# Fitting a nanobody to oyster lysozyme 3

The site on lysozyme 3 from the oyster Crassostrea virginica posed a mixed chemical problem. Its helices and loops placed aromatic rings and exposed backbone beside charges of both signs, so a binder had to cover nonpolar surface without leaving buried polar groups unpaired.

Target sequence: SDAPCTNSGGVCQDDHLACHNGHYQSGLCTGGAHRRCCLTSASHTGSFSTGIVSQQCLQCICNVESGCKAIGCHFDVNSDSCGYFQIKEGYWHDCGSPGSSWRSCANDLACASKCVQAYMSRYIGFSGCSHSCESYARIHNGGPAGCKHTNTLGYWSHVHAQGCSHNSK

Starting nanobody (VHH): EVQLVESGGGLVQPGGSLRLSCAASGFTDEFDMFSWVRQAPGKGLEWIGRILPGVDAVYNPSLKSLVTISRDNSKNTLYLQMNSLRAEDTATYYCARDDSRGYYFDYWGQGTTVTVSS

Predicted complex (target, then binder):
Amino acid sequence: SDAPCTNSGGVCQDDHLACHNGHYQSGLCTGGAHRRCCLTSASHTGSFSTGIVSQQCLQCICNVESGCKAIGCHFDVNSDSCGYFQIKEGYWHDCGSPGSSWRSCANDLACASKCVQAYMSRYIGFSGCSHSCESYARIHNGGPAGCKHTNTLGYWSHVHAQGCSHNSK
Amino acid sequence: EVQLVESGGGLVQPGGSLRLSCAASGFTDEFDMFSWVRQAPGKGLEWIGRILPGVDAVYNPSLKSLVTISRDNSKNTLYLQMNSLRAEDTATYYCARDDSRGYYFDYWGQGTTVTVSS
């Protein structure tokens, strides 16, 4: 299993992919020799890109998604989710494709948070939901109409548990 | 019953233009999101772009200058306008309902074939 890598906070991935803010370590992943553990050496404590989503709300979402670390990419449901906010490629396109690539942007805190800000700016009006951390979290989890779908309430519960209230931004 | 039907494909000369249509029926959710996807012979799927009602279309950056996606909400129909077509644009073109979390397409049309050839 990949547990030796994931229990250490790393991500098993093909080593031709960038391992931003980290390094590859062999012997922690299943599969071929080129599938190695990308271990990030630092948690990020700086501020997020500014926008309609508050710094506190971004912190709560970041914590839920990755422990707020550049954890690389992990297969999630039907595709990979990457980085601090576990951004999927379609999400990255919707936010304007910032940075040099989806994977590199998702693993760079400034770029990833800029993408989340742009994604929420794009879709909060379409959603018809209040401009609140609950809405942003549920949109992050469930897409442009996620704040209206009951299947995102569990995700919101986890974000709320990080200290963000439904009325915060 | 939900259904997506593409039309408008055919043979076109290099440099030509073509507009594809996708008629959506059975989709009554105002939040339904649709994508255009293509598959060239012997190649994998290539996402072209997506559109939601009232929101500008989002495009694959490598194709952005080549295509325009639009939607007629009164007819529940999507359009893909392609200009300056080249042989590499030969493909089967699909419309698909896009899962709100990414490139997960749960309903697909049959596709319409575009051949760019002199």

All structures were predicted, and each verdict on binding was computed from those models rather than measured. A script made each edit on the best design so far, called the parent. Residues are numbered sequentially along each chain, not by an antibody scheme.

## Trial 1: V55F

V55F, in CDR2, was predicted to diminish binding. The valine had rested against target Arg122 and Phe126, whereas the phenylalanine variant could not be placed reliably. The ring may have been too bulky, though an uncertain model could not establish that.

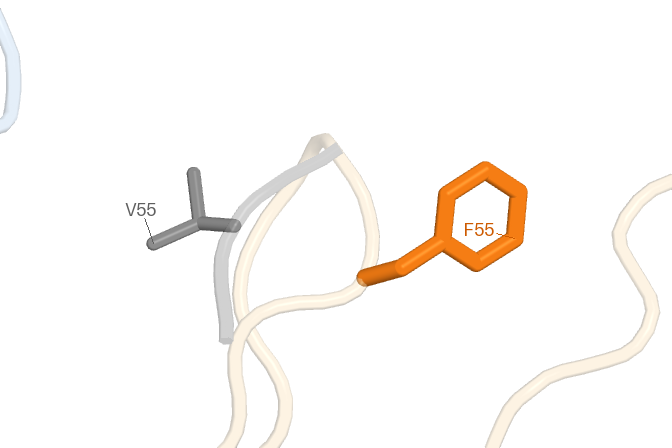
V55F, with the parent laid onto the new pose, the old side chain gray and the new one orange; target residues, blue in other close-ups, are too distant to be drawn. The close-ups each come from a single predicted structure, whose polar contacts are dashed; the text follows the consensus of the predictions, so the two can differ.

## Trial 2: G102Y

With G102Y, in CDR3, the modelled interface improved greatly, and this design became the parent. Glycine had made no consistent contact, but tyrosine lay against target Val77 and Lys88. The binder's neighbouring Tyr103 also gained packing against target Tyr91 and Asp94 and a hydrogen bond to the latter, so the benefit probably combined new buried surface with a better seated loop.

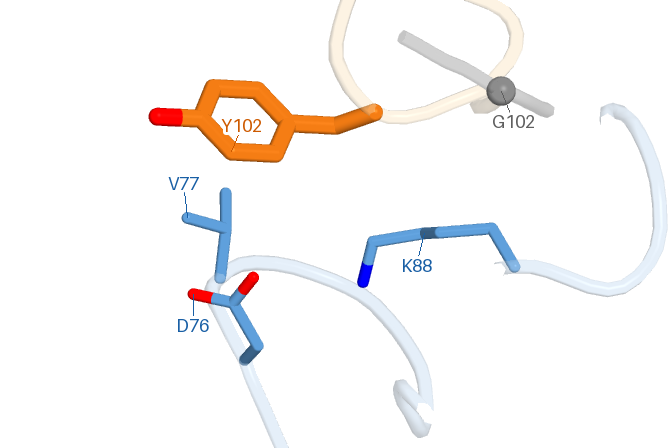
G102Y, shown with target Asp76, Val77 and Lys88.

## Trial 3: S100T

S100T, in CDR3, was predicted to be tolerated, with no real gain, and the parent stayed. Serine had only grazed target Tyr119 and the stretch from Gly142 to Pro144. Threonine settled against Pro144, but one extra methyl group apparently added too little to matter.

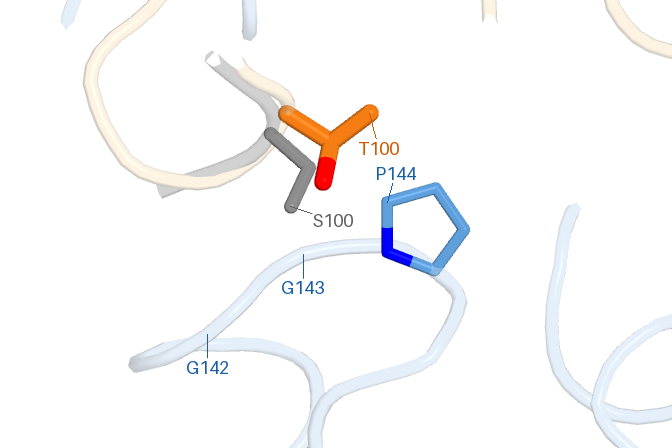
S100T beside target Gly142, Gly143 and Pro144.

## Trial 4: V58L

The modelled interface deteriorated sharply with V58L, in CDR2. Leucine kept valine's contact with target Asp94 and also reached Arg122, but binder Asp56 lost its backbone hydrogen bond to that arginine, and binder Arg101 its bond to the target's Asn141 backbone. The longer side chain may have nudged the surfaces out of register.

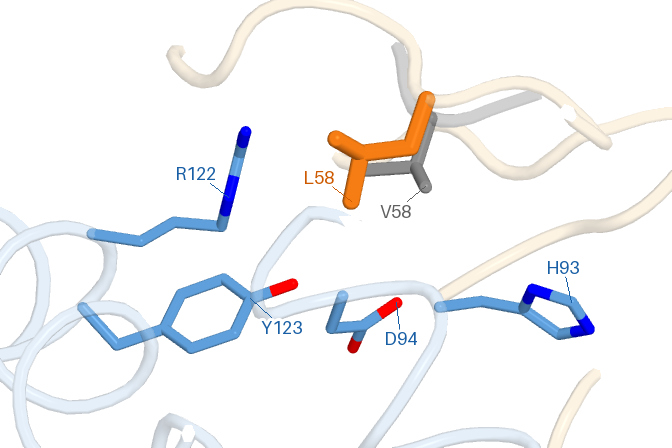
V58L among target His93, Asp94, Arg122 and Tyr123.

## Trial 5: Y103L

Y103L, in CDR3, was predicted to be damaging. Tyrosine had nestled against target Gly90, Tyr91, Asp94 and Tyr119, hydrogen bonding to the last two. Leucine, which has no hydroxyl, instead met target Val77, Asn78 and Lys88, while binder Tyr102 took over much of the vacated site. The exchange suggested that this spot favored a tyrosine.

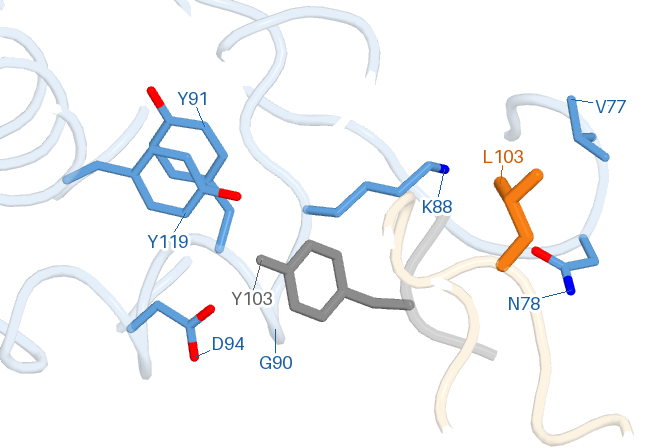
Y103L with target Val77, Asn78, Lys88, Gly90, Tyr91, Asp94 and Tyr119.

## Trial 6: Y102H

The modelled interface probably deteriorated with Y102H. Histidine preserved the packing against target Val77 and Lys88 and added a backbone hydrogen bond to Asn78. Any cost may have arisen elsewhere, since binder Met33 left target Pro144 and binder Arg101 lost its bond to the target's Asn141 backbone.

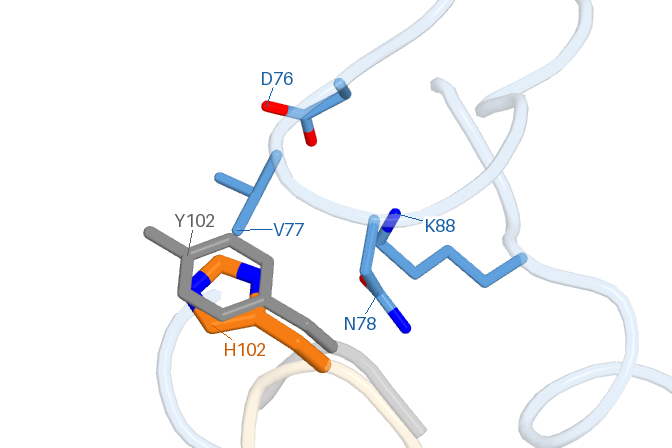
Y102H near target Asp76, Val77, Asn78 and Lys88.

## Trial 7: V55G

V55G was predicted to boost binding, and it joined G102Y in the parent. Glycine gave up valine's contacts with target Arg122 and Phe126, but its CDR2 neighbours stepped in: Leu52 met Arg122, Pro53 met Phe126, and Asp56 formed a salt bridge with Arg122. Removing the branched side chain plausibly let the loop resettle, outweighing lost contacts with target Tyr123 and Pro144.

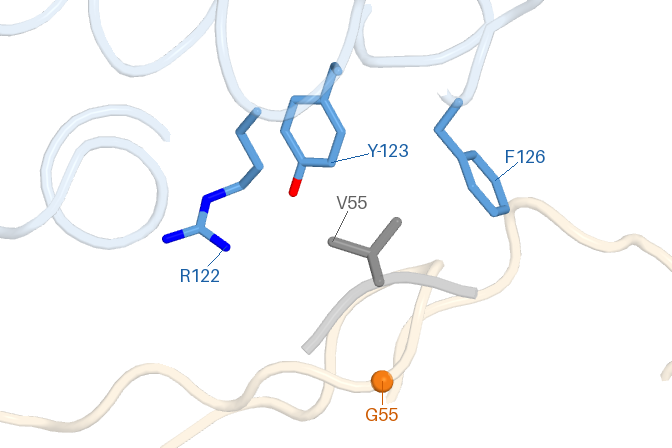
V55G beside target Arg122, Tyr123 and Phe126.

## Trial 8: F31L

F31L, in CDR1, was predicted to be severely damaging. Phenylalanine had spanned target Phe126, Ser127, Pro144 and Ala145, of which leucine reached only Ala145. The salt bridge from binder Asp56 to target Arg122 also disappeared. Hydrophobicity alone seemed insufficient where a broad ring had bridged a helix and a loop.

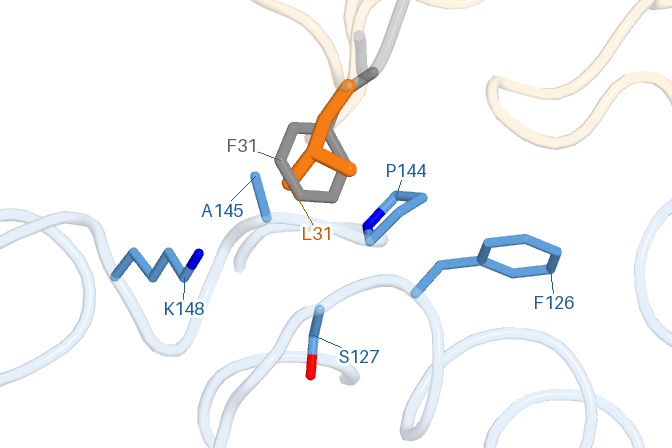
F31L with target Phe126, Ser127, Pro144, Ala145 and Lys148.

## Trial 9: Y103H

Y103H was predicted to diminish binding greatly. Tyrosine had hydrogen bonded to target Asp94 and Tyr119 while covering Gly90 and Tyr91; with histidine, no dependable binding arrangement emerged. The shorter ring perhaps could not supply both packing and polar reach, a combination that leucine had also lacked.

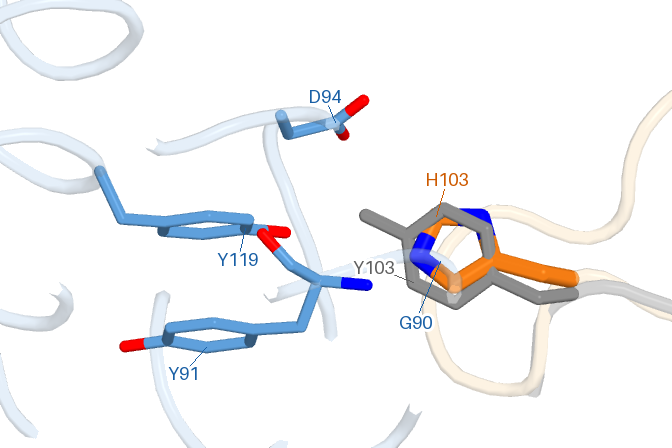
Y103H with target Gly90, Tyr91, Asp94 and Tyr119.

## Trial 10: P53W

With P53W, in CDR2, the modelled interface deteriorated. Proline had fitted against target Tyr123 and Phe126, yet the much larger tryptophan only brushed Phe126. Binder Asp56 lost its salt bridge, and binder Pro61 left target Trp92 and His93. Proline's compact ring may have helped set the shape of the loop.

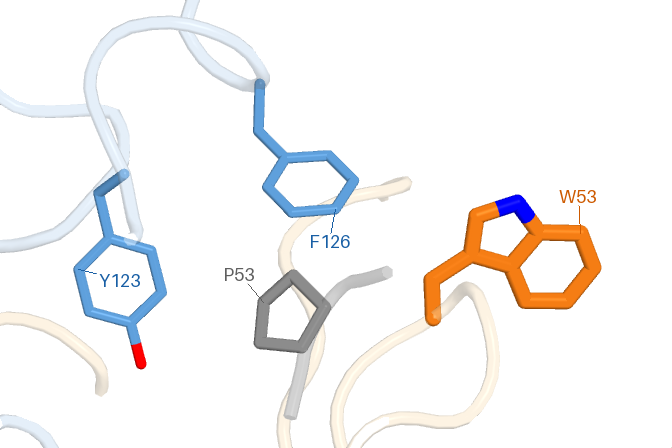
P53W beside target Tyr123 and Phe126.

## Trial 11: Y104H

Y104H, in CDR3, was predicted to diminish binding. Tyrosine had scarcely reached target Asn78, whereas histidine packed against it and formed a hydrogen bond. These contacts did not explain the decline.

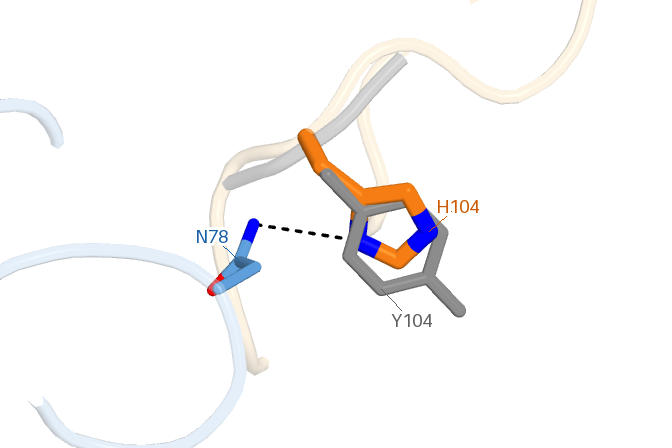
Y104H next to target Asn78.

## Trial 12: G54I

G54I, in CDR2, left the modelled interface about as good as before and was not kept. Glycine had merely skimmed target Phe126, while isoleucine leaned on both Phe126 and Arg122. The added packing may have been offset by the loss of glycine's backbone freedom.

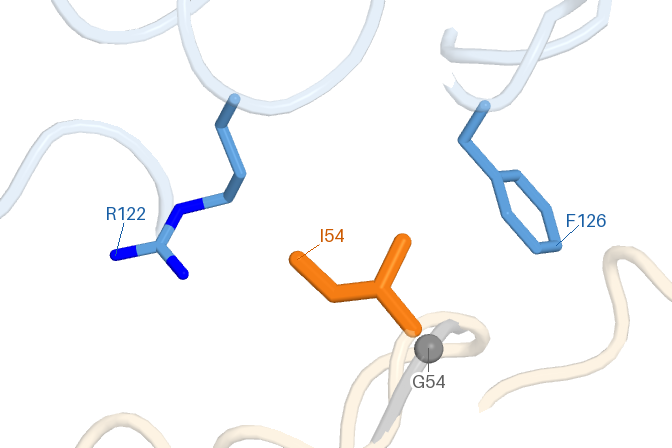
G54I with target Arg122 and Phe126.

## Trial 13: E30H

E30H, in CDR1, was predicted to be highly damaging. Glutamate had made only glancing contact with target Phe126, yet the histidine variant had no convincing placement. So slight a contact could not account for the loss; an effect on charge or loop shape remained possible.

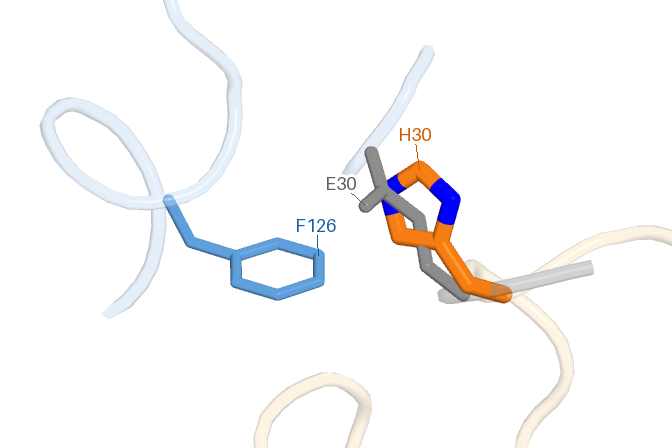
E30H near target Phe126.

## Trial 14: R50H

The modelled interface deteriorated badly with R50H, in CDR2. Arginine had formed a salt bridge with target Asp94 and a hydrogen bond to the Gly90 backbone, and after the edit the binder's position became uncertain. Histidine, shorter and mostly neutral, was unlikely to replace either interaction.

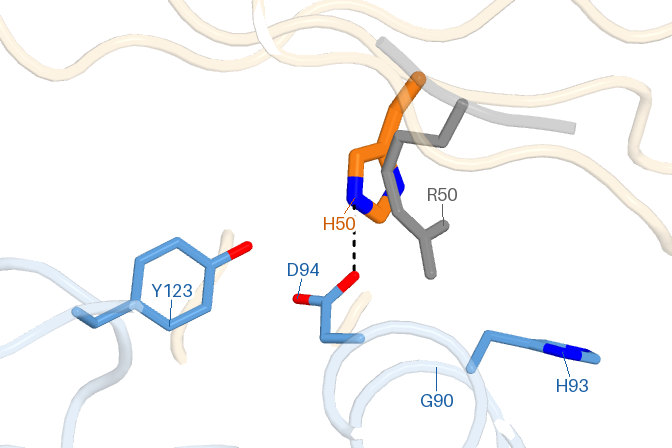
R50H among target Gly90, His93, Asp94 and Tyr123.

## Trial 15: G54W

G54W was predicted to diminish binding substantially. Tryptophan packed against target Tyr123 and Phe126 where glycine had offered almost nothing, but binder Phe31 lost its hold on target Phe126, Ser127 and Pro144. Unlike isoleucine, the indole appeared to claim space at the expense of a more valuable contact.

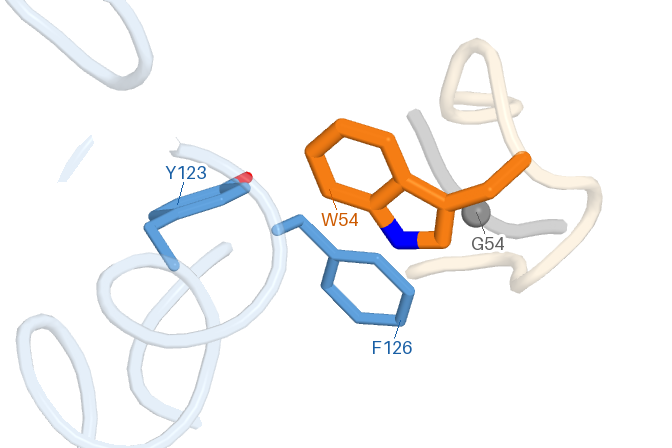
G54W beside target Tyr123 and Phe126.

## Trial 16: G55S

G55S was predicted to be tolerated but no better, so glycine stayed. Neither residue made a lasting contact with the target. Together with the valine and phenylalanine results, this suggested that position 55 mainly needed to be small.

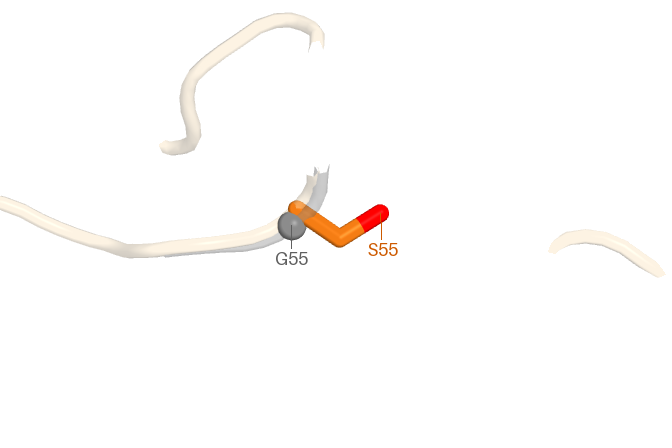
G55S, with no target residue close enough to be drawn.

## Trial 17: S100Y

S100Y was predicted to be advantageous and was carried forward. Serine in this parent had rested on target Pro144 alone, whereas tyrosine extended across Gly143, Pro144 and Ala145. Its flat ring probably covered these small residues as threonine could not, compensating for the lost hydrogen bond between binder Tyr103 and target Tyr119.

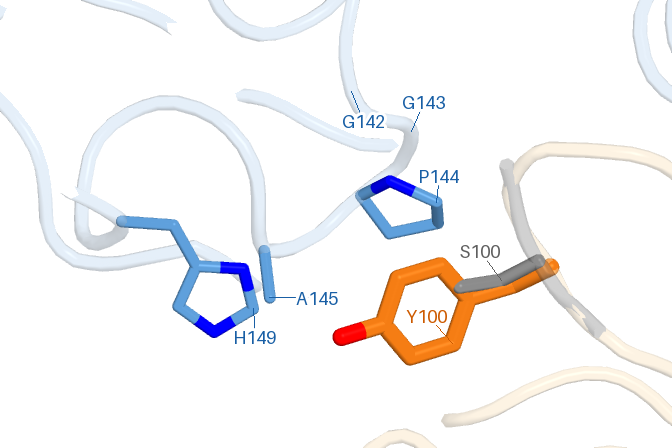
S100Y with target Gly142, Gly143, Pro144, Ala145 and His149.

## V55G/S100Y/G102Y

The best design overall carried V55G/S100Y/G102Y. Its interface was modelled with confidence, and it was predicted to bind far better than the starting nanobody.

Final sequence: EVQLVESGGGLVQPGGSLRLSCAASGFTDEFDMFSWVRQAPGKGLEWIGRILPGGDAVYNPSLKSLVTISRDNSKNTLYLQMNSLRAEDTATYYCARDDYRYYYFDYWGQGTTVTVSS

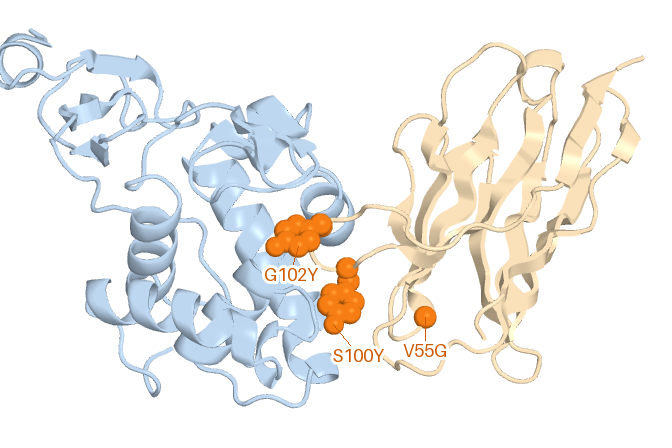
The whole final complex, with the target pale blue, the binder pale orange and V55G/S100Y/G102Y as orange spheres.

The predictions favored aromatic side chains spread over the target's surface. Binder Phe31 bridged target Phe126 and Pro144, binder Tyr100 covered target Gly143 to Ala145, and binder Tyr102 lay against target Val77. The binder's Trp47, Val58 and Pro61 surrounded target His93, although only position 58 among them was tested.

The favored polar contacts called for reach and complementary charge. Target Asp94 took a salt bridge from binder Arg50 and a hydrogen bond from binder Tyr103. Target Arg122 paired with binder Asp56, apparently helped by a small residue at position 55, and target Asn141 bonded to binder Arg101.

The models argued against shrinking the binder's rings at 31 and 103, adding bulk at 55 or 58, and placing tryptophan at 53 or 54. Histidine was a poor substitute at 30, 50, 103 and 104, and probably at 102. In these predictions, a new local contact was worth having only when it cost the rest of the interface little.